# Sequence variants of an 88-residue minibinder against an Ecp2 effector-domain protein from Aspergillus

The target is an Ecp2 effector protein-like domain-containing protein from Aspergillus.

Target sequence: MRYSIAASIACLLALTQAAPTSNELVARKSVNDCQDSTFVDQGSEGSPDISDCQHIVENIRGGGTWKVSQIGAHYTLVNFGTCAFGAEGNAANTAYMGNQDIMDIINESIAKFGRPDGKVGAKGRVDCKSDRGGMGVGRLDWGIFHT

Starting binder, the first reference: QERLTFVSVSQDENDPAVFRFRFEDEDGQPVNDIYKVAPESDEEPVAFIQELRDDGVDLDEVLERLEAGKDEWGEPAARLIAAVERVL

Computed backbone of the complex, before any changes:
Amino acid sequence: MRYSIAASIACLLALTQAAPTSNELVARKSVNDCQDSTFVDQGSEGSPDISDCQHIVENIRGGGTWKVSQIGAHYTLVNFGTCAFGAEGNAANTAYMGNQDIMDIINESIAKFGRPDGKVGAKGRVDCKSDRGGMGVGRLDWGIFHT
Amino acid sequence: QERLTFVSVSQDENDPAVFRFRFEDEDGQPVNDIYKVAPESDEEPVAFIQELRDDGVDLDEVLERLEAGKDEWGEPAARLIAAVERVL
């Protein structure tokens, strides 16, 4: 009895996994709304893990913009694990940070201030595009800090 | 000034006073706005909601979503709801 009953079963298992087809095609967009930033070291043993900060970069690579208003006391824009990136306005204008601005700030902070213990902390100031008429920019103070 | 379409709002998982708004711009790209509800000012939340209205956000949709979450989100959501109702 030497027959090929087993051969037909393998085909059935391939049918349970469809290629991802619905809503998975997301246009990646690199949004740059900010000028060059200042950088100040804030690192300590209590600072976030570099690897968690790098996860933020991966999480926002697909696009996005963060509106930073002077209304309200809010700071953390994005976070992962031990790492938070925050920004607040220090002028009258609402300003916007794009995903690439945040990624560039995080990556440069790691390059400048990454510690041998695998921690990083930083702060700085950057001018970013504003939606207020005629003014063009608003100033943001940003930070990389432990959640 | 670019108009914003409301997508969602949720309470921050770490700070119950913080609400994370998601919008889309006219190109369909995500725009995020994060607001921490002031515990001692009724006027600051109103100013925040007025800014959303000025951006073209449909406040009826915002209200509907906040009402749906209010039992879970507690007093901070109630303060935002009151602010939306004052602007409407």
């Amino acid at each position: 009895m030497r027959y090929s009953i087993a051969a037909s079963i393998a085909c059935l298992l391939a049918l349970t996994q469809a290629a991802p087809t619905s809503n998975e095609l997301v246009a990646r967009k690199s949004v740059n709304d900010c000028q060059d930033s200042t950088f100040v070291d804030q690192g300590s043993e209590g600072s976030p893990d570099i690897s968690d900060c790098q996860h933020i970069v991966e999480n926002i690579r697909g696009g996005g913009t963060w509106k930073v208003s002077q209304i309200g006391a809010h700071y953390t824009l994005v976070n992962f694990g031990t790492c938070a990136f925050g920004a607040e306005g220090n002028a009258a204008n609402t300003a916007y940070m794009g995903n690439q601005d945040i990624m560039d700030i995080i990556n440069e902070s790691i390059a400048k201030f990454g510690r041998p213990d695998g921690k990083v902390g930083a702060k700085g100031r950057v001018d970013c595009k504003s939606d207020r008429g005629g003014m063009g920019v608003g100033r943001l103070d940003w930070g990389i800090f432990h959640t | 000034q670019e108009r914003l379409t409301f997508v969602s709002v949720s309470q921050d998982e770490n700070d119950p006073a913080v609400f994370r708004f998601r919008f889309e711009d006219e190109d369909g790209q995500p725009v995020n706005d994060i607001y921490k509800v002031a515990p001692e000012s009724d006027e600051e939340p109103v100013a925040f909601i007025q800014e959303l209205r000025d951006d073209g956000v449909d406040l009826d949709e915002v209200l509907e979503r906040l009402e749906a979450g209010k039992d879970e989100w507690g007093e901070p959501a109630a303060r935002l709801i009151a602010a939306v109702e004052r602007v409407l």

Every structure and binding outcome below is computed from modelled interfaces; none has been measured.

1. The first variant carries the substitution I34V, and its computed binding is essentially unchanged, so the reference stays as it is. Position 34 lies in the binder's third strand. Ile34 makes a backbone hydrogen bond to the target's His74 and packs against His74 and Leu77. Val34 still packs against His74, but the Leu77 contact and the hydrogen bond are no longer seen. Valine is slightly smaller yet equally nonpolar, which may be why so little changes overall.

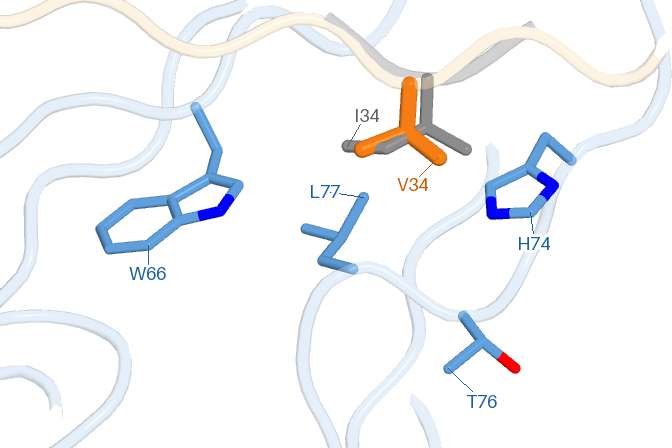
Close-up of I34V, with the old side chain in gray, the new one in orange and the target's Trp66, His74, Thr76 and Leu77 in blue. In every panel, a dashed line is a polar contact in that particular model; the text goes by what most predictions agree on, which may be fewer bonds.

2. The second variant carries Y35H, which is predicted to impair binding; the reference is kept. Tyr35, the next residue along the third strand, rests against the target's Ile71 and Gly72. His35 keeps only the Ile71 contact. The loss spreads to the neighboring helix, where the binder's Ala47 and Glu51 both come away from Ile71 and Glu51 gives up its hydrogen bond to the target's Ser69. Histidine is smaller and more polar than tyrosine, so it probably covers this nonpolar patch less well.

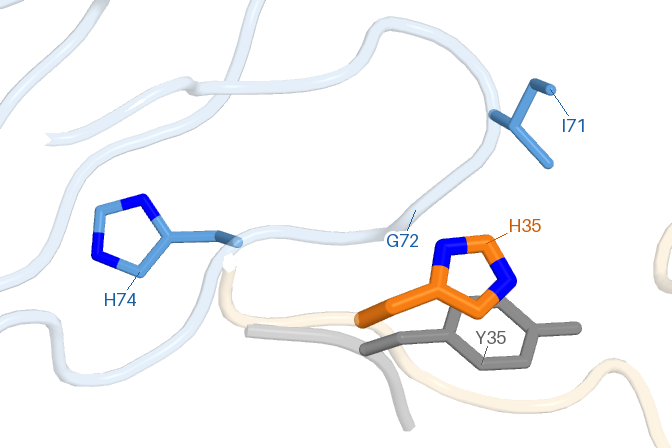
Close-up of Y35H beside the target's Ile71, Gly72 and His74.

3. The third variant combines E44A and A47V, both in the binder's helix. Computed binding goes down, and neither substitution is carried forward. Glu44 makes only slight contact with the target's Ile71 and Gly72, and Ala44 makes none that lasts. Ala47 packs against Ile71, whereas Val47 does not hold that contact. Glu51, further along the helix, loses its salt bridge with the target's Lys67, its hydrogen bond to Ser69 and its packing on Ile71. The loss of that charge pairing is a plausible reason for the decline, though the two substitutions cannot be told apart here.

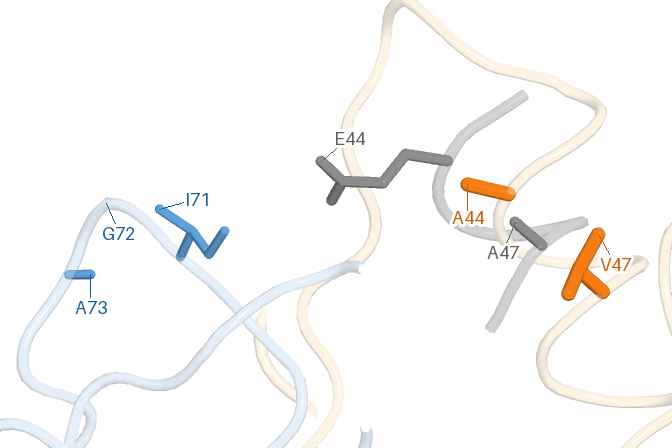
Close-up of E44A and A47V beside the target's Ile71, Gly72 and Ala73.

4. The fourth variant carries E2M, in the loop at the start of the binder. It is predicted to improve binding and becomes the new reference. Glu2 has no steady contact with the target. Met2 packs against the target's Tyr96, and its backbone hydrogen-bonds to Asp131. A likely reason is that a nonpolar side chain suits the aromatic Tyr96, while a negative charge is removed from the neighborhood of the target's acidic Asp131. As the only substitution in this variant, E2M accounts for the whole predicted gain.

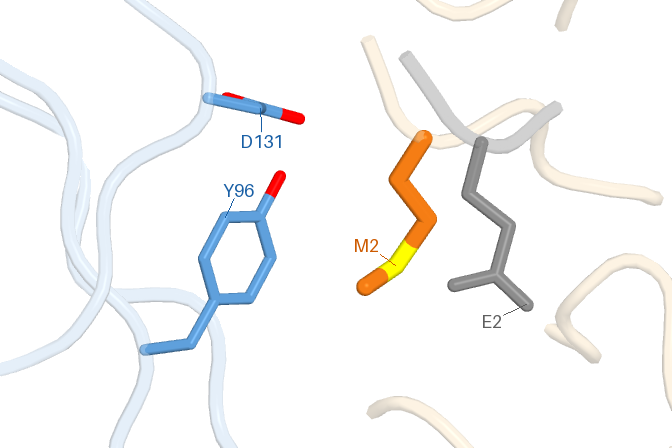
Close-up of E2M beside the target's Tyr96 and Asp131.

5. The fifth variant pairs E44W with D54R, both in the helix, and computed binding drops sharply. The reference, with Met2, remains. Glu44 packs against the target's Gly72; Trp44 shifts that contact to Ile71. Asp54 has no steady partner on the target, but Arg54 places a positive charge near the target's Arg132. Glu51 also loses its hydrogen bond to Ser69 and its packing on Ile71. Repulsion between the two arginines may contribute, as may the bulk of the tryptophan, but the pair does not show how much each matters.

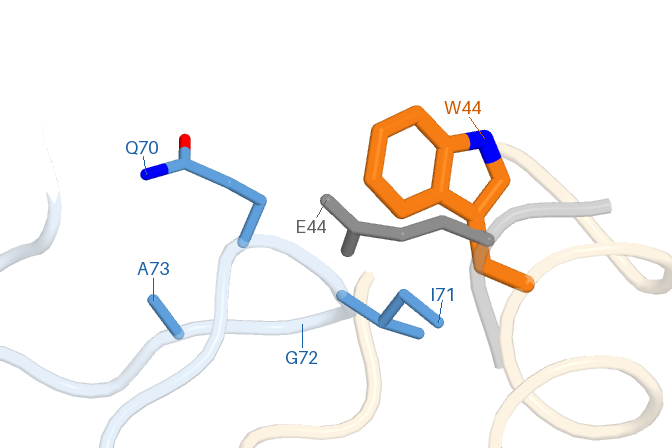
Close-up of E44W beside the target's Gln70, Ile71, Gly72 and Ala73.

6. The sixth variant pairs E44D with E51R, and it too is predicted to impair binding by a large margin; the reference does not change. Asp44 loses the contact that Glu44 has with the target's Gly72. In this reference Glu51 forms salt bridges with the target's Lys67 and Arg132, hydrogen-bonds to Ser69 and Thr94, and packs against Ile71. Arg51 keeps only the Ser69 hydrogen bond and brings a positive charge close to Lys67. The modelled pose shifts: Met2 loses its hydrogen bond to Asp131, Ala47 leaves Ile71, and Asp55 loses a salt bridge with Arg132, while Pro30 gains packing on Gly64. Reversing the charge at position 51, opposite basic target residues, is the likeliest cause, although E44D is present as well.

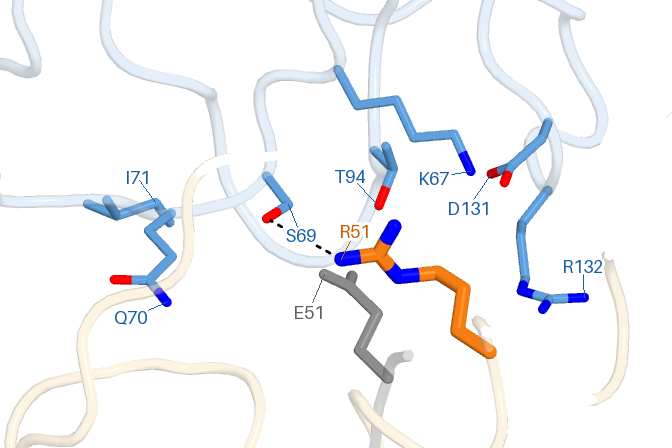
Close-up of E51R beside the target's Lys67, Ser69, Gln70, Ile71, Thr94, Asp131 and Arg132.

7. The seventh variant pairs E13P, in a loop, with N32F, in the third strand. Computed binding goes up, and both substitutions enter the reference. Position 13 has no steady contact with the target before or after. Asn32 pairs backbone to backbone with the target's Thr65 and Lys67, hydrogen-bonds through its side chain to the backbone of Thr65, and packs on Trp66. Phe32 keeps the strand pairing and the Trp66 contact but gives up the side-chain hydrogen bond, and Tyr35 gains packing on Ile71. An aromatic side chain facing the aromatic Trp66 offers a reasonable explanation, but an effect of E13P on the binder itself cannot be excluded.

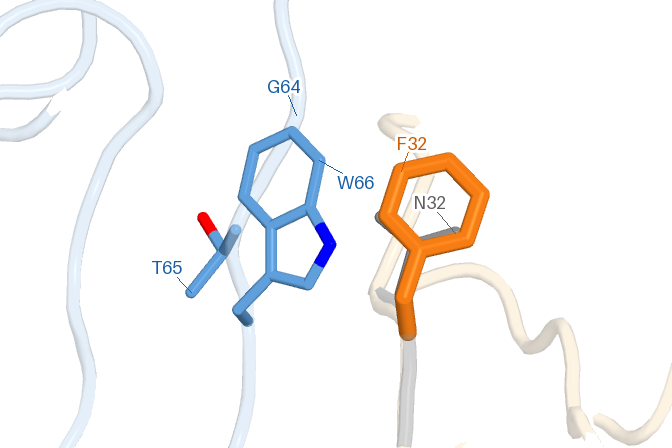
Close-up of N32F beside the target's Gly64, Thr65 and Trp66.

8. The eighth variant combines I34F in the third strand with A47V in the helix, and it is predicted to impair binding, leaving the reference in place. Ile34 packs against the target's His74 and Leu77; Phe34 retains only His74. Val47 just grazes Ile71, where Ala47 packs firmly. Elsewhere, the binder's Arg20 loses its hydrogen bond to the backbone of Leu77, and Glu51 loses its packing on Lys67 and its hydrogen bond to Thr94. Glu44 does gain contact with Ile71. The larger phenylalanine may disturb the surrounding contacts, but A47V could be responsible for part of the decline.

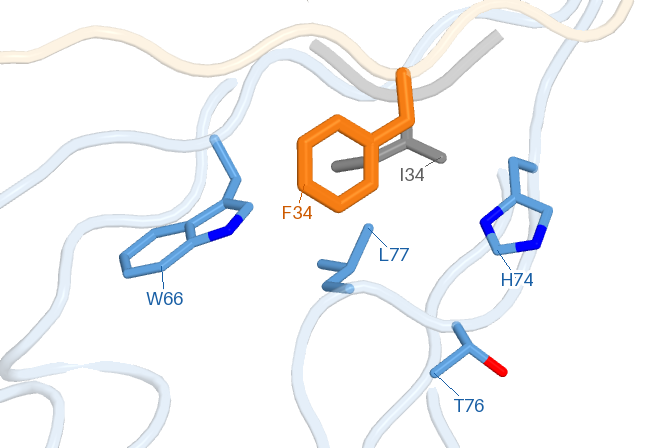
Close-up of I34F beside the target's Trp66, His74, Thr76 and Leu77.

9. The ninth variant carries S10E in the first strand with D33Q and I34V in the third. Computed binding goes up, and all three substitutions join the reference. Residue 10 has no steady contact with the target in either form. Asp33 packs on the target's Lys67 and forms a salt bridge with it; Gln33 keeps the packing without the charge pairing. Val34 holds His74 but not Leu77. Pro30 and Phe32 gain packing on Gly64, and Val31 gains packing on Thr65, while Glu51 loses contacts with Lys67, Thr94 and Arg132. Closer packing along the third strand may outweigh these losses, but the contacts do not show which substitution matters most.

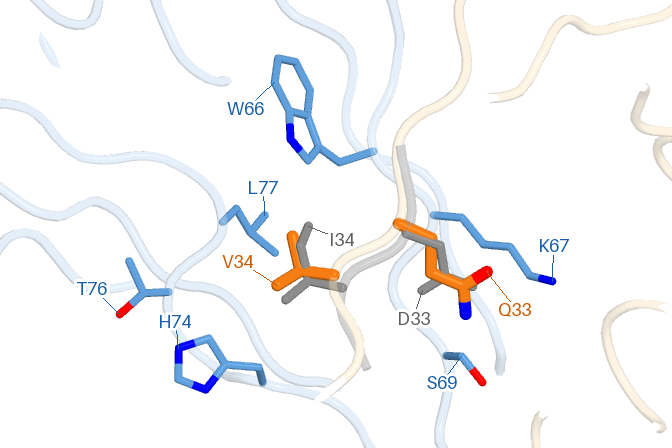
Close-up of I34V and D33Q beside the target's Trp66, Lys67, Ser69, His74, Thr76 and Leu77.

10. The tenth variant carries Q29D, V31N and K36L, all in the third strand, and computed binding falls steeply; the reference stands. Gln29 makes slight contact with the target's Arg28, whereas Asp29 forms a salt bridge with the target's Lys29. Val31 packs against Thr65, a contact that nearly vanishes with Asn31. Leu36 keeps both the backbone pairing with Gly72 and the packing on His74 seen with Lys36. Glu51 loses its hydrogen bond to Ser69. Replacing nonpolar valine with polar asparagine may hurt, but these contact changes look small beside the size of the predicted drop.

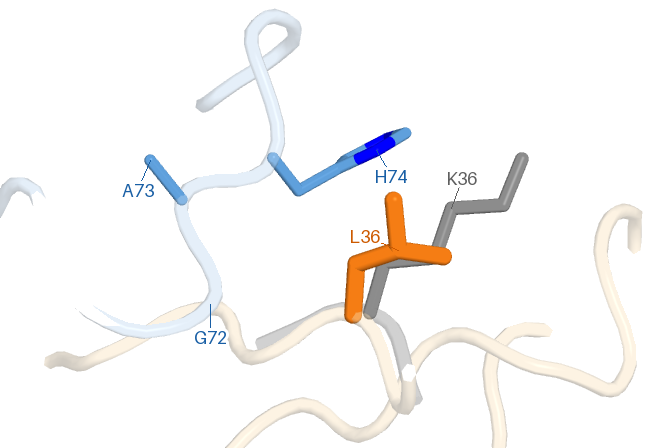
Close-up of K36L beside the target's Gly72, Ala73 and His74.

11. The eleventh variant carries V31Y and F32Q in the third strand and E51Y in the helix. It is predicted to impair binding severely, so none of the three is kept. In the reference, Val31 packs on the target's Thr65; Phe32 packs on Gly64 and Trp66 and pairs with Thr65 and Lys67 through its backbone; Glu51 bridges to Lys67, hydrogen-bonds to Ser69 and packs on Ile71. The modelling does not settle on a reliable placement for this variant, so its new contacts cannot be described. Losing the acidic group opposite Lys67 and the aromatic ring by Trp66 together is a plausible cause, but the three effects are not separated.

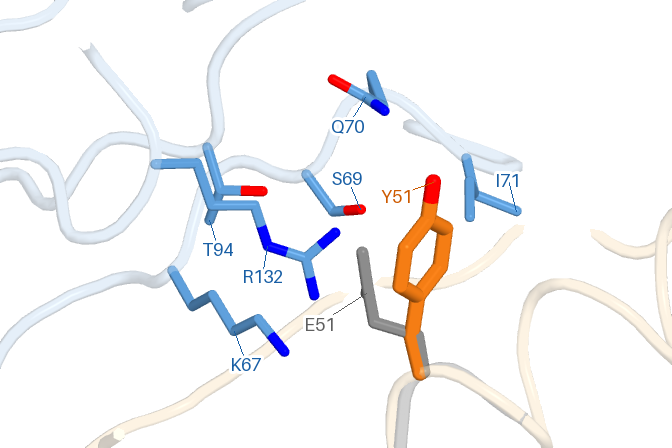
Close-up of E51Y, with the variant laid onto the earlier design's pose, beside the target's Lys67, Ser69, Gln70, Ile71, Thr94 and Arg132.

12. The twelfth variant carries D55Y, in the helix, and computed binding stays level; the reference is retained. Asp55 forms a salt bridge with the target's Lys67. Tyr55 instead packs on Lys67 and Asp131 and hydrogen-bonds to Asp131. Leu4 also gains packing on Lys67, and Gln33 gains a hydrogen bond to it. The new contacts appear to compensate for the lost charge pairing.

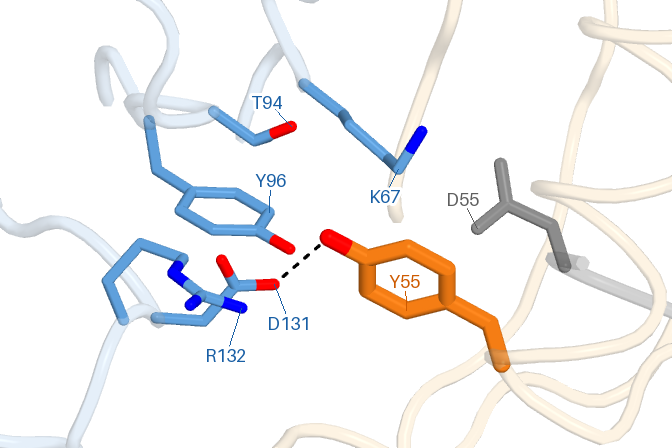
Close-up of D55Y beside the target's Lys67, Thr94, Tyr96, Asp131 and Arg132.

13. The thirteenth variant pairs V34A with Y35R in the third strand, and a large drop in binding is predicted. The reference is unchanged. Ala34 still packs on the target's His74 and gains backbone pairing with it. Arg35 keeps the Gly72 contact of Tyr35 and adds hydrogen bonds to Ser69 and the backbone of Ile71. Arg20 also gains a hydrogen bond to the backbone of Thr76. Against this, Val31 leaves Thr65, and Glu51 loses both its Ser69 hydrogen bond and its Ile71 packing. Exchanging an aromatic side chain for a charged one may cost more than the added hydrogen bonds return, though V34A may also contribute.

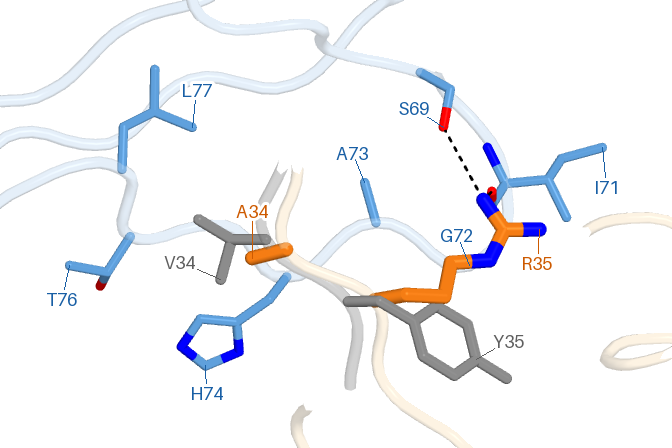
Close-up of V34A and Y35R beside the target's Ser69, Ile71, Gly72, Ala73, His74, Thr76 and Leu77.

14. The fourteenth variant carries Y35F and K36T in the third strand and E44T in the helix. Its computed binding matches that of the reference, which is not replaced. Phe35 packs on the target's Gly72, as Tyr35 does, and also on Ile71. Thr36 preserves the backbone pairing with Gly72 and exchanges packing on His74 for a hydrogen bond to it. Glu44 hydrogen-bonds to the backbone of Gly72, while Thr44 packs on Ile71 instead. Phenylalanine keeps the aromatic character of position 35, which may help this trio hold level.

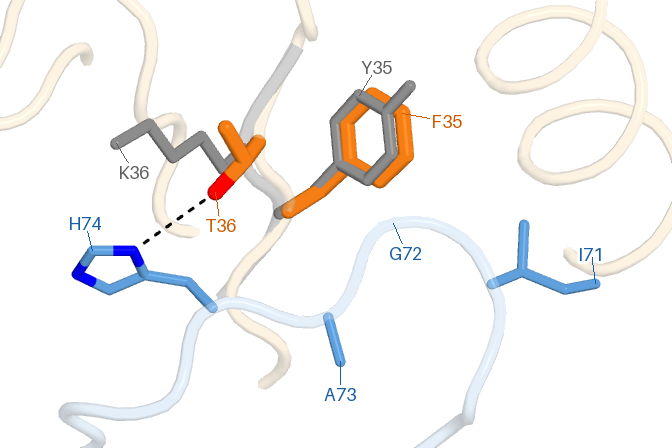
Close-up of K36T and Y35F beside the target's Ile71, Gly72, Ala73 and His74.

15. The fifteenth variant carries V34W, and it is predicted to impair binding; Val34 stays in the reference. Val34 packs on the target's His74. Trp34 reaches Thr76 and Val78 as well, yet other contacts are lost: Arg20 no longer hydrogen-bonds to the backbone of Leu77, Pro30 leaves Gly64 and Val31 leaves Thr65. Gln29 gains packing on the target's Lys29 and Gln33 a hydrogen bond to Lys67, while Asp55 comes near the like-charged Asp131. Tryptophan is probably too bulky here, gaining contacts of its own at the expense of its neighbors.

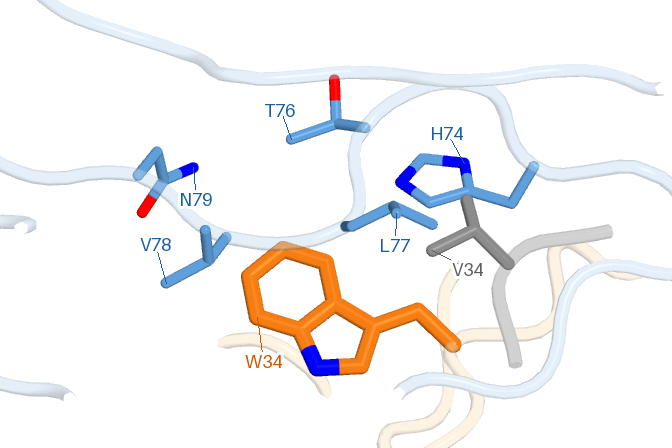
Close-up of V34W beside the target's His74, Thr76, Leu77, Val78 and Asn79.

16. The sixteenth variant carries A47L, in the helix, with no appreciable change in computed binding, and the reference remains. Ala47 and Leu47 both pack on the target's Ile71. Leucine is larger but still nonpolar, and the listed contacts show no further difference.

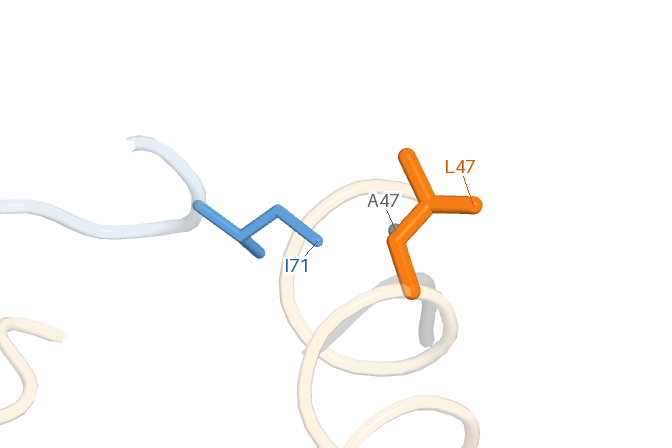
Close-up of A47L beside the target's Ile71.

The best design overall is therefore the reference set by the ninth variant, which carries E2M, S10E, E13P, N32F, D33Q and I34V. Its predicted binding is far better than that of the starting design.

Final sequence: QMRLTFVSVEQDPNDPAVFRFRFEDEDGQPVFQVYKVAPESDEEPVAFIQELRDDGVDLDEVLERLEAGKDEWGEPAARLIAAVERVL

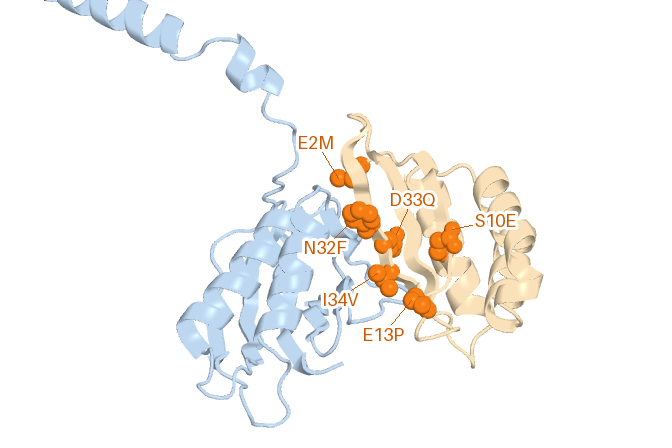
The whole final complex, with the target in pale blue, the binder in pale orange and the side chains that differ from the start as orange spheres.

**What this target wants from a binder.** The predictions favor a third strand, residues 30 to 36, that pairs with the target's backbone at Thr65, Lys67 and Gly72. Phe32 suits the surface around Trp66, though it arrives together with E13P. Position 34 favors a modest aliphatic side chain: isoleucine and valine score alike, tryptophan alone is worse, and phenylalanine and alanine appear only in weaker pairs. Position 35 favors an aromatic ring over Ile71 and Gly72; histidine alone is worse, and arginine occurs in a much weaker pair. Val31 is best left in place, since both of its replacements fall in variants with large predicted losses.

On the helix, the predictions favor an acidic Glu51 facing Lys67 and Ser69, and both groups of substitutions that remove it fare far worse. Position 47 accepts alanine or leucine against Ile71, while valine appears only in weaker pairs. Position 55 tolerates aspartate or tyrosine. In the opening loop, a nonpolar Met2 beside Tyr96 is the clearest single gain. What the predictions advise against is added positive charge near Lys67 or Arg132, and bulk at position 34 that costs neighboring contacts.